# Lab notebook: a nanobody against an IstB-like ATP-binding domain protein

The target was an IstB-like ATP-binding domain-containing protein from Coriobacteriales, and the binder was a nanobody. Residues are numbered sequentially along each chain.

Target sequence: MGRAEVVLLISKTGCGKSFLCQALGNAACSKLIPTRYLRLADVFDRLNRSRAFDAASYYSFIDDLKSVQLLILDDFLTTPIATQNAVDLFEILEGCNEKVATLIASQLEPHEWYLWIEGESMADSILGRVASAARRYDLDGPDMRRYFAKDMPEL

Starting binder, the first baseline: QVQLVETGGGLVQTGGSLRLSCKASGRTSGIYSMGWFRQAPGKERDFVAKIRVVFGTTTYADSVKGRFTISRDNASNMVYLLMNNLKPEDTAVYYCAARVVYQGPSGGTYFEDYWGQGTQVTVSS

Predicted structure:
Amino acid sequence: MGRAEVVLLISKTGCGKSFLCQALGNAACSKLIPTRYLRLADVFDRLNRSRAFDAASYYSFIDDLKSVQLLILDDFLTTPIATQNAVDLFEILEGCNEKVATLIASQLEPHEWYLWIEGESMADSILGRVASAARRYDLDGPDMRRYFAKDMPEL
Amino acid sequence: QVQLVETGGGLVQTGGSLRLSCKASGRTSGIYSMGWFRQAPGKERDFVAKIRVVFGTTTYADSVKGRFTISRDNASNMVYLLMNNLKPEDTAVYYCAARVVYQGPSGGTYFEDYWGQGTQVTVSS
């Protein structure tokens, strides 16, 4: 495939989600794949501070997010986001489309993300980029716990 | 499935005030917005006010702006409509409504609207 993909990891119980994200990030780095792991709320905190500082800082951070081959966004849309951050998120997803592989991990189903995005049209745009095109994996279940236990024998 | 129960209707004189309440129960975690509509005899059901649950953003029909206030109790899935300076043309059955988000057939988003049974508000001259 000549295009970067979007992968969704959904865990309603929180079962191993962040551990798997970090393990996949470490595996990518051991294969020399430029990779960035961030919690979505931290992305917005950094964007908001950068915007308040100056425009150059804001665009530099946006460019840094798009410069990797794998972007991992953890805790995706688990808190409310105002319209400005919804626009920021959409711009990042657009900029990564077909260029940066994106792994999205959330405790919420994609339709529940709609509740947390202030603007209806922006919610539709974000969901169109993510939910309809992504390959989805649900992490809730005994079989997925056995998967993780192979890498963590104490569990 | 969301169930809505209105209370607080009644008879009030012109210039008076009344507070309607709406309790949502059932699967309330997916409620996107709640609001009030009204229907006067022989007329269509008209929008009155709504509130976006997560963000608290409110929208009012022009005919009630400045007189009516919609609010929500953060803890209880209760929505209120405070109606001040009531006029005879405000006489109607007032309905609580909720818009709920569901997963659509192809993984998209789907809305469903739920309605209460209504409460009568009568404003006398």

The structures and the outcomes alike were computed, not measured, so every binding effect below is a prediction.

## Val54 in CDR2 and Gly108 in CDR3

The first mutant was V54R/G108P. In the baseline, the binder's Val54 lay against the target's Pro80, Leu115 and Trp116, while Gly108 had no lasting contact with the target. Entry — V54R/G108P, binder against the target: a large predicted regression from the baseline, which stayed as it was. The model gave no trustworthy placement for either new residue. Putting a long, charged side chain among mostly nonpolar neighbors probably cost something, but the two replacements were not tested apart.

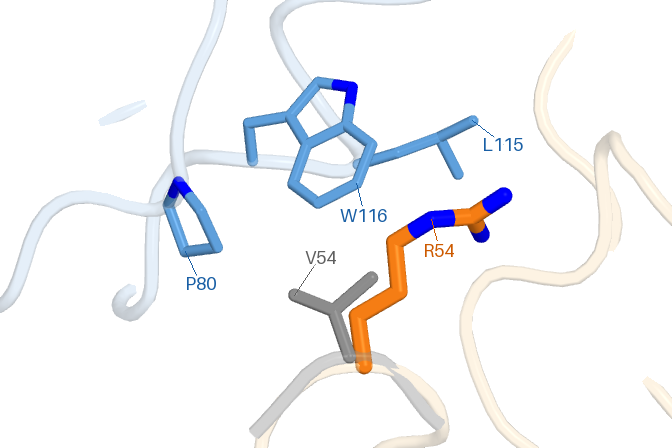
Close-up of V54R with the target's Pro80, Leu115 and Trp116; the old side chain is gray, the new one orange and the target's residues blue. Here and below, any dashes link polar atoms that lie close in one sampled model; a bond that most other predictions lack is treated as absent in the text.

## The CDR3 loop over His111 and Tyr114

Next came T109Y. The binder's Thr109, in CDR3, touched the target's Tyr114. T109Y was predicted to make binding no different, within a small margin, and the baseline was kept. The binder settled into a shifted pose, where Tyr109 reached His111, Tyr114, Leu127 and Arg145 and hydrogen-bonded to Asp124. The larger aromatic ring could span more of the target, yet the added contacts brought no clear predicted gain.

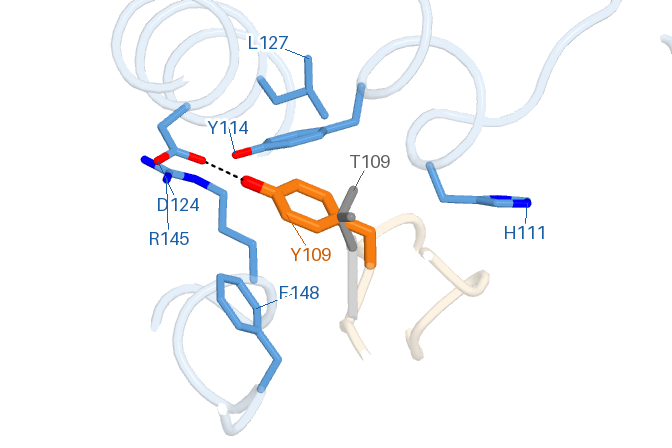
Close-up of T109Y, the old binder laid onto the new pose, with the target's His111, Tyr114, Asp124, Leu127, Arg145 and Phe148.

The following mutant, V101P/Q103Y, changed two more CDR3 residues. Val101 had rested on the target's His111, Tyr114 and Leu115, and Gln103 on His111. Following V101P/Q103Y, the binder was predicted to bind the target about as strongly as before, so neither replacement was carried forward. Pro101 kept all three of Val101's contacts, and Tyr103 added Pro110 and a hydrogen bond from its own backbone to His111. The pose also moved. Proline and valine are both compact and nonpolar, which may be why the contacts at 101 survived.

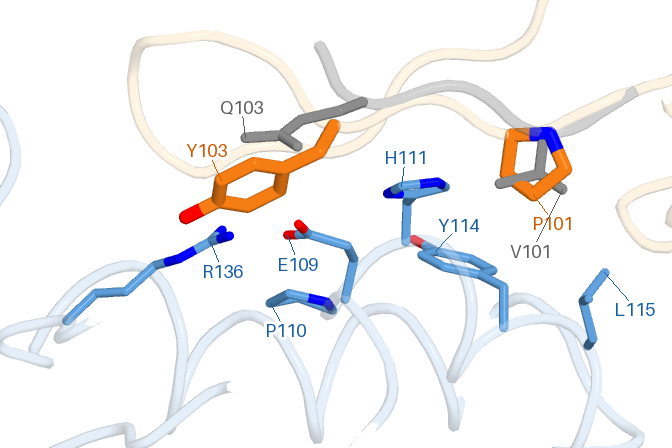
Close-up of V101P and Q103Y with the target's Glu109, Pro110, His111, Tyr114, Leu115 and Arg136.

Y102S/F111L stayed in the same loop. Tyr102 only grazed the target's His111, whereas Phe111 sat against Tyr114. My guess from the model was that Y102S/F111L leaves binding about unchanged, and the baseline stood. Ser102 still grazed His111 and Leu111 still met Tyr114. In a shifted pose, the binder's Tyr32 and Thr57 gained hydrogen bonds to Glu118, and Arg99 formed a salt bridge with Glu120. Leucine is nonpolar like phenylalanine, which probably let it keep the contact with Tyr114.

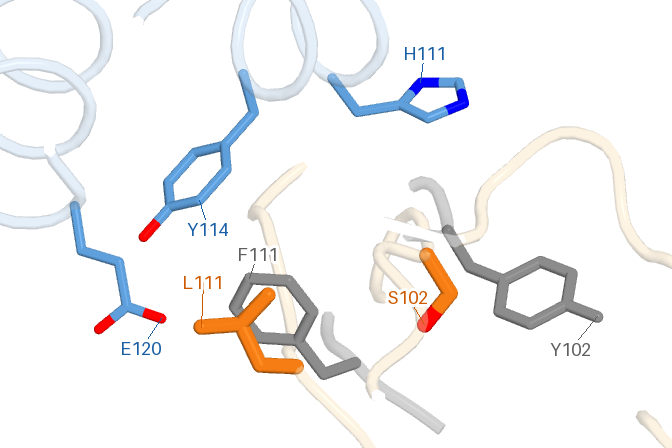
Close-up of Y102S and F111L with the target's His111, Tyr114 and Glu120.

## Phe55 in CDR2

F55E was tested alone. The binder's Phe55 nestled among the target's Pro80, Ile81, Trp116, Ile117 and Glu118. Entry — F55E, binder against the target: a large predicted regression from the baseline, which was retained. Glu55 could not be placed with confidence. The likely reason is that a negative charge replaced a nonpolar ring beside hydrophobic residues and the acidic Glu118.

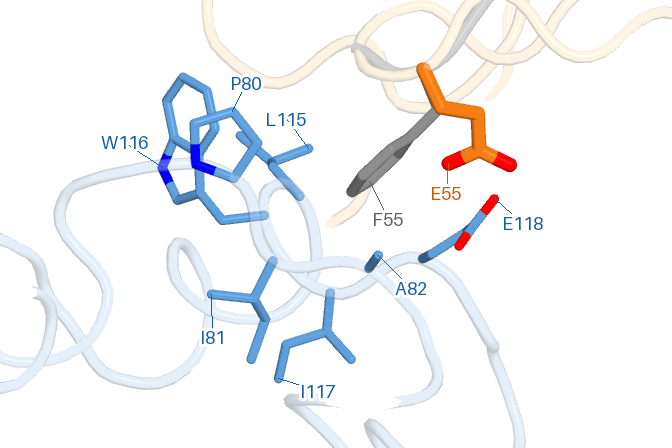
Close-up of F55E, the variant laid onto the earlier design's pose, with the target's Pro80, Ile81, Ala82, Leu115, Trp116, Ile117 and Glu118.

The same position changed again in F55L/V101P/Q103G. The starting contacts were those already described: Phe55 on its five target residues, Val101 on His111, Tyr114 and Leu115, and Gln103 on His111. F55L/V101P/Q103G was predicted to make binding weaker, and none of it was kept. No reliable contacts could be read for the three new residues. Leu55 lacks an aromatic ring and Gly103 lacks a side chain, so either may have contributed; the mutant cannot separate them.

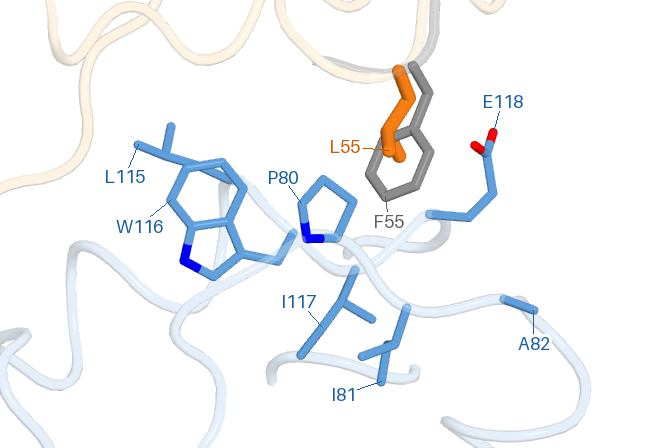
Close-up of F55L with the target's Pro80, Ile81, Ala82, Leu115, Trp116, Ile117 and Glu118.

F55Y/F111L followed, again starting from Phe55 on its five target residues and Phe111 on Tyr114. Following F55Y/F111L, the binder was predicted to bind the target about as strongly as before, and the baseline did not change. Tyr55 held on to Ile81, Trp116, Ile117 and Glu118 and made hydrogen bonds to the backbone of Ile81 and Trp116, but no longer met Pro80. Leu111 kept Tyr114. Elsewhere in the shifted pose, Arg52 lost a hydrogen bond to the backbone of Tyr114 and Val54 lost Leu115. Tyrosine keeps an aromatic ring, which may explain why the site accepted it.

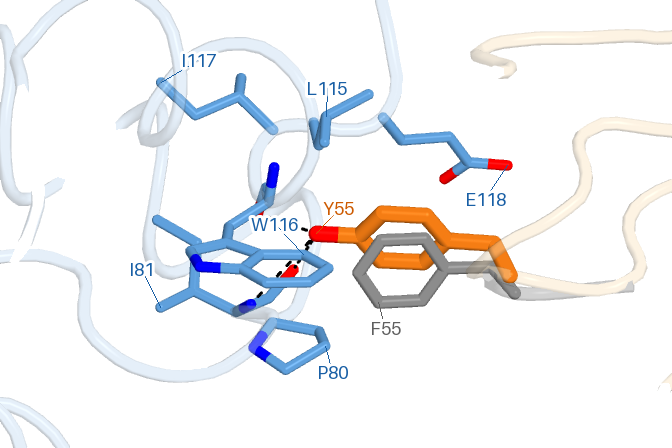
Close-up of F55Y, the old binder laid onto the new pose, with the target's Pro80, Ile81, Leu115, Trp116, Ile117 and Glu118.

## Position 103, then CDR1 and the far side of CDR3

Q103T altered one CDR3 residue, Gln103, whose target contact was His111. My guess from the model was that Q103T strengthens binding, and it became part of the baseline. Thr103 touched Pro110 and His111 and hydrogen-bonded to both the backbone and the side chain of His111. The pose shifted, and the binder's Arg27, Tyr32 and Thr57 gained hydrogen bonds to the target. A short polar side chain probably suited this spot beside His111.

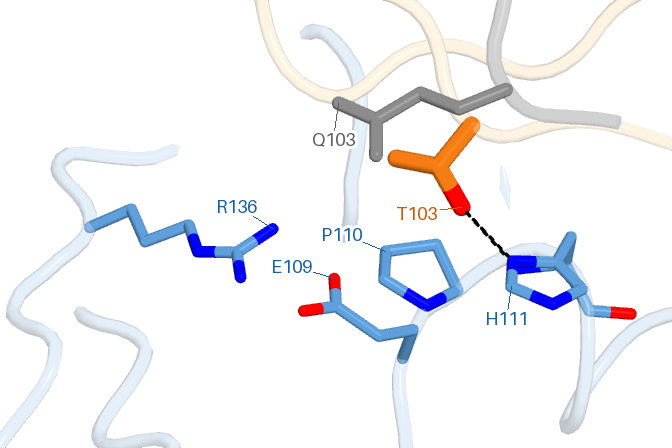
Close-up of Q103T with the target's Glu109, Pro110, His111 and Arg136.

G30F/G107N then replaced two glycines. Gly30, in CDR1, made only slight contact with the target's Leu115; Gly107, in CDR3, did the same with Pro110, Ala131 and Ser132. Entry — G30F/G107N, binder against the target: a predicted improvement on the baseline, and both replacements were carried forward. Phe30 now covered His111 and Glu112, while Asn107 met Ala131 and hydrogen-bonded to Arg136. The new side chains probably helped by filling space that glycine left empty, though their shares are unknown.

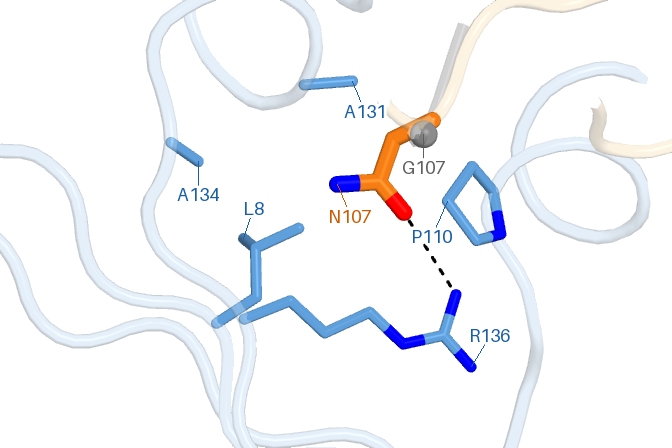
Close-up of G107N with the target's Leu8, Pro110, Ala131, Ala134 and Arg136.

V101P/F111L came next, on this updated baseline. Val101 touched the target's His111, Tyr114 and Leu115, and Phe111 touched Tyr114. V101P/F111L was predicted to make binding stronger, and both joined the baseline. Pro101 preserved Val101's contacts, and Leu111 reached Glu120 as well as Tyr114. Tyr32 gained hydrogen bonds to the backbone of Ile117 and Glu120, while Thr103 and Asn107 each gave up some contact. Those gains at Tyr32 may have helped, but the pair does not show which replacement mattered.

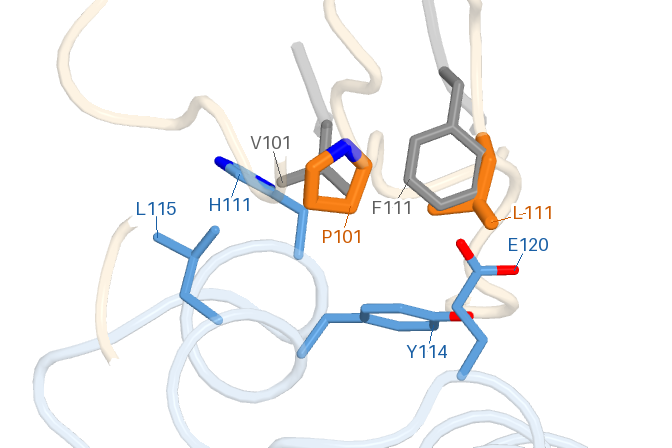
Close-up of V101P and F111L with the target's His111, Tyr114, Leu115 and Glu120.

T109I returned to CDR3, where Thr109 now rested on the target's Pro110, Tyr114 and Leu127. Following T109I, the binder was predicted to bind the target more weakly, so Thr109 remained. Ile109 kept those contacts and added His111, but Arg27 and Tyr32 each lost a hydrogen bond and Arg52 moved off Glu118. The lost polar contacts may have outweighed the extra nonpolar one.

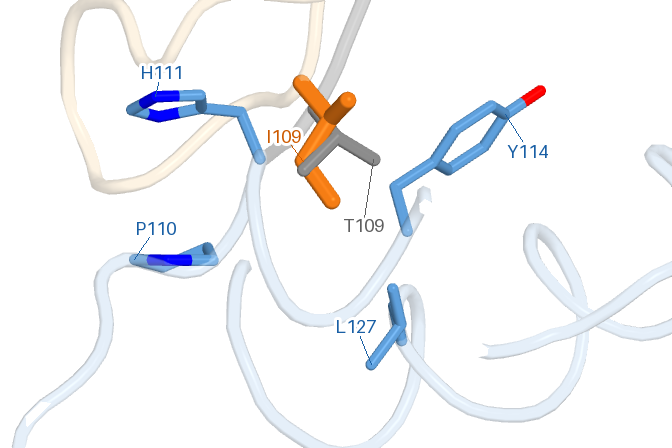
Close-up of T109I with the target's Pro110, His111, Tyr114 and Leu127.

## CDR2 again, alone and with CDR3

F55W enlarged the CDR2 ring. Phe55 was then touching the target's Pro80, Trp116, Ile117 and Glu118. My guess from the model was that F55W weakens binding by a large margin, and Phe55 was kept. Trp55 reached Ile81 and Ala82 but lost Ile117, and three hydrogen bonds from Tyr32 to the target's backbone disappeared. Tryptophan's greater bulk may have disturbed the fit.

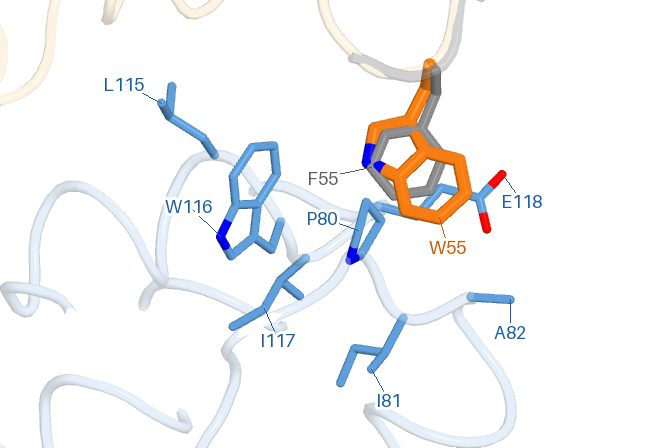
Close-up of F55W with the target's Pro80, Ile81, Ala82, Leu115, Trp116, Ile117 and Glu118.

R52L/T109I/Y110I combined three replacements. Arg52 hydrogen-bonded to the backbone of the target's Leu115, Ile117 and Glu118 and also lay against Glu118. Thr109 met Pro110, Tyr114 and Leu127; Tyr110 had no lasting target contact. Entry — R52L/T109I/Y110I, binder against the target: a predicted improvement on the baseline, and all three were carried forward. Leu52 made only slight contact with Glu118 and Gly119, Ile109 added His111, and Ile110 still stood clear of the target. These contacts do not explain the gain. T109I alone had been predicted to weaken binding, so it cannot account for the result by itself.

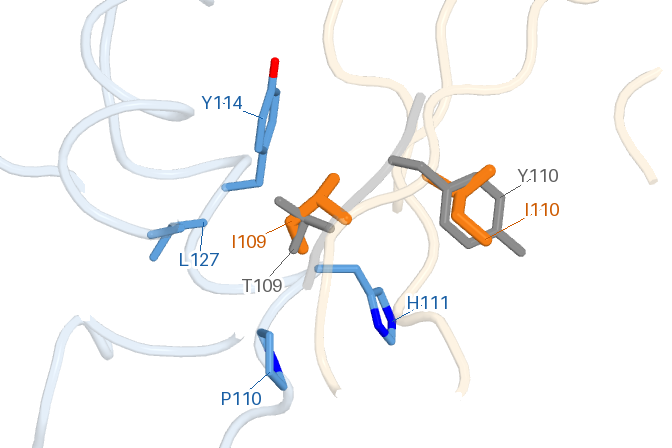
Close-up of T109I and Y110I with the target's Pro110, His111, Tyr114 and Leu127.

## Tyr32 and its neighbors

Y32V changed CDR1. Tyr32 lay against the target's Tyr114, Leu115 and Glu120 and hydrogen-bonded to the backbone of Ile117 and Gly119. Y32V was predicted to make binding much weaker, and the baseline held. Val32 kept Tyr114 and Leu115 but lost Glu120 and both hydrogen bonds. Valine has neither an aromatic ring nor a hydroxyl, a likely reason for the drop.

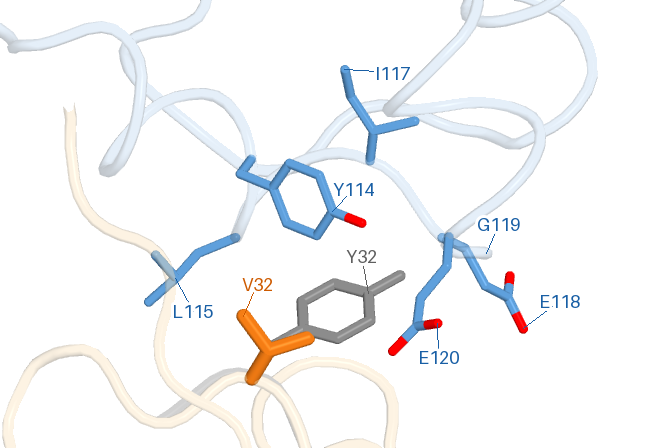
Close-up of Y32V with the target's Tyr114, Leu115, Ile117, Glu118, Gly119 and Glu120.

F30S/F55I/T103G touched three contact sites at once. Phe30 covered the target's His111 and Glu112; Phe55 met Pro80, Trp116, Ile117 and Glu118; Thr103 touched Pro110 and hydrogen-bonded to His111. Following F30S/F55I/T103G, the binder was predicted to bind the target much more weakly, and none was adopted. Ser30 and Gly103 kept only slight contacts, and Ile55 lost Pro80. The loss of two aromatic rings and a polar side chain probably all pointed the same way, but no single replacement can be blamed.

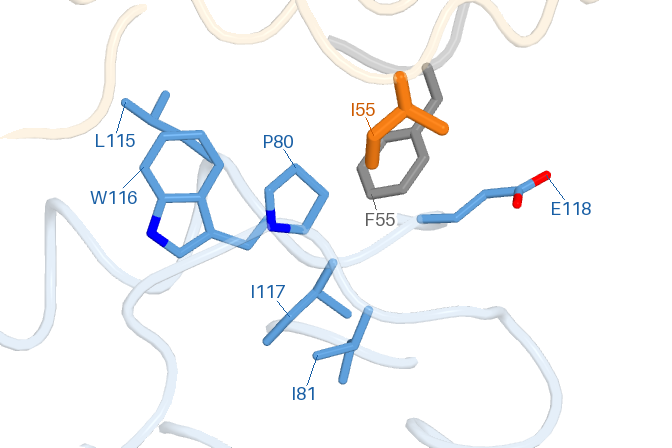
Close-up of F55I with the target's Pro80, Ile81, Leu115, Trp116, Ile117 and Glu118.

Y32F/L111I made two smaller changes. Tyr32 had the contacts just described, and Leu111 touched the target's Tyr114. My guess from the model was that Y32F/L111I weakens binding, so the baseline kept Tyr32 and Leu111. Phe32 retained its packing and added Gly119, but the hydrogen bonds were gone; Ile111 still met Tyr114. The missing hydroxyl at 32 is the likelier cause, though L111I was not tested alone.

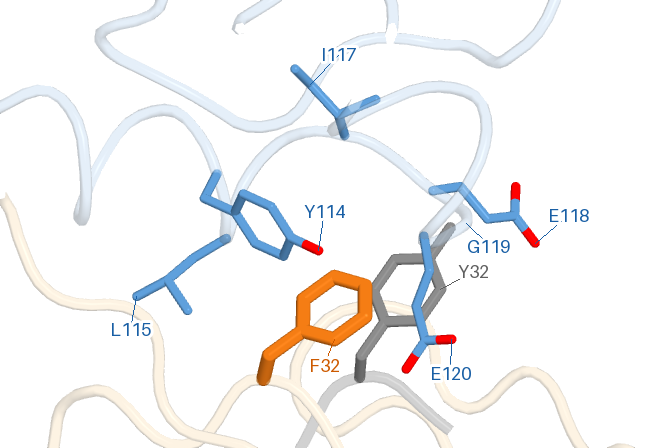
Close-up of Y32F with the target's Tyr114, Leu115, Ile117, Glu118, Gly119 and Glu120.

## The best design

The best design was the baseline carrying G30F, R52L, V101P, Q103T, G107N, T109I, Y110I and F111L. It was predicted to bind far more strongly than the starting binder.

Best binder: QVQLVETGGGLVQTGGSLRLSCKASGRTSFIYSMGWFRQAPGKERDFVAKILVVFGTTTYADSVKGRFTISRDNASNMVYLLMNNLKPEDTAVYYCAARVPYTGPSNGIILEDYWGQGTQVTVSS

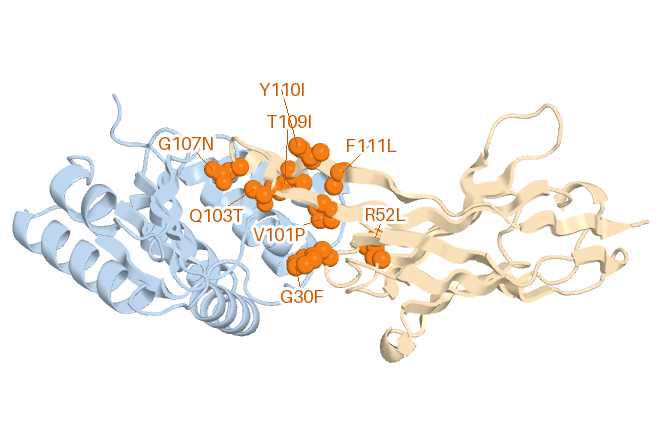
The whole final complex, with the target pale blue, the binder pale orange and the side chains that differ from the start shown as orange spheres.

## What this target wants from a binder

The predictions favor an aromatic residue at 55, set against the target's Pro80, Trp116, Ile117 and Glu118. Phenylalanine served best; tyrosine was tolerated alongside F111L, while glutamate and tryptophan each cost a great deal alone. Leucine and isoleucine appeared only in losing combinations. At 32, they favor tyrosine, which joins ring contacts with hydrogen bonds to the target's backbone.

Near His111, a short polar threonine at 103 is favored over glutamine, and glycine there appeared only in weaker combinations. Phe30 and Asn107 entered together, so their separate worth is open. Compact nonpolar residues suit 101 and 111, facing Tyr114, but the gain from Pro101 and Leu111 was seen only as a pair and only in the later baseline. Ile109 depends on its surroundings: it was unfavorable alone and accepted with Leu52 and Ile110.

The predictions advise against a negative charge at 55 and against trimming Tyr32. They also caution against arginine at 54, though that was tested only with G108P. More contacts did not reliably mean stronger predicted binding, as T109Y and F55W both showed.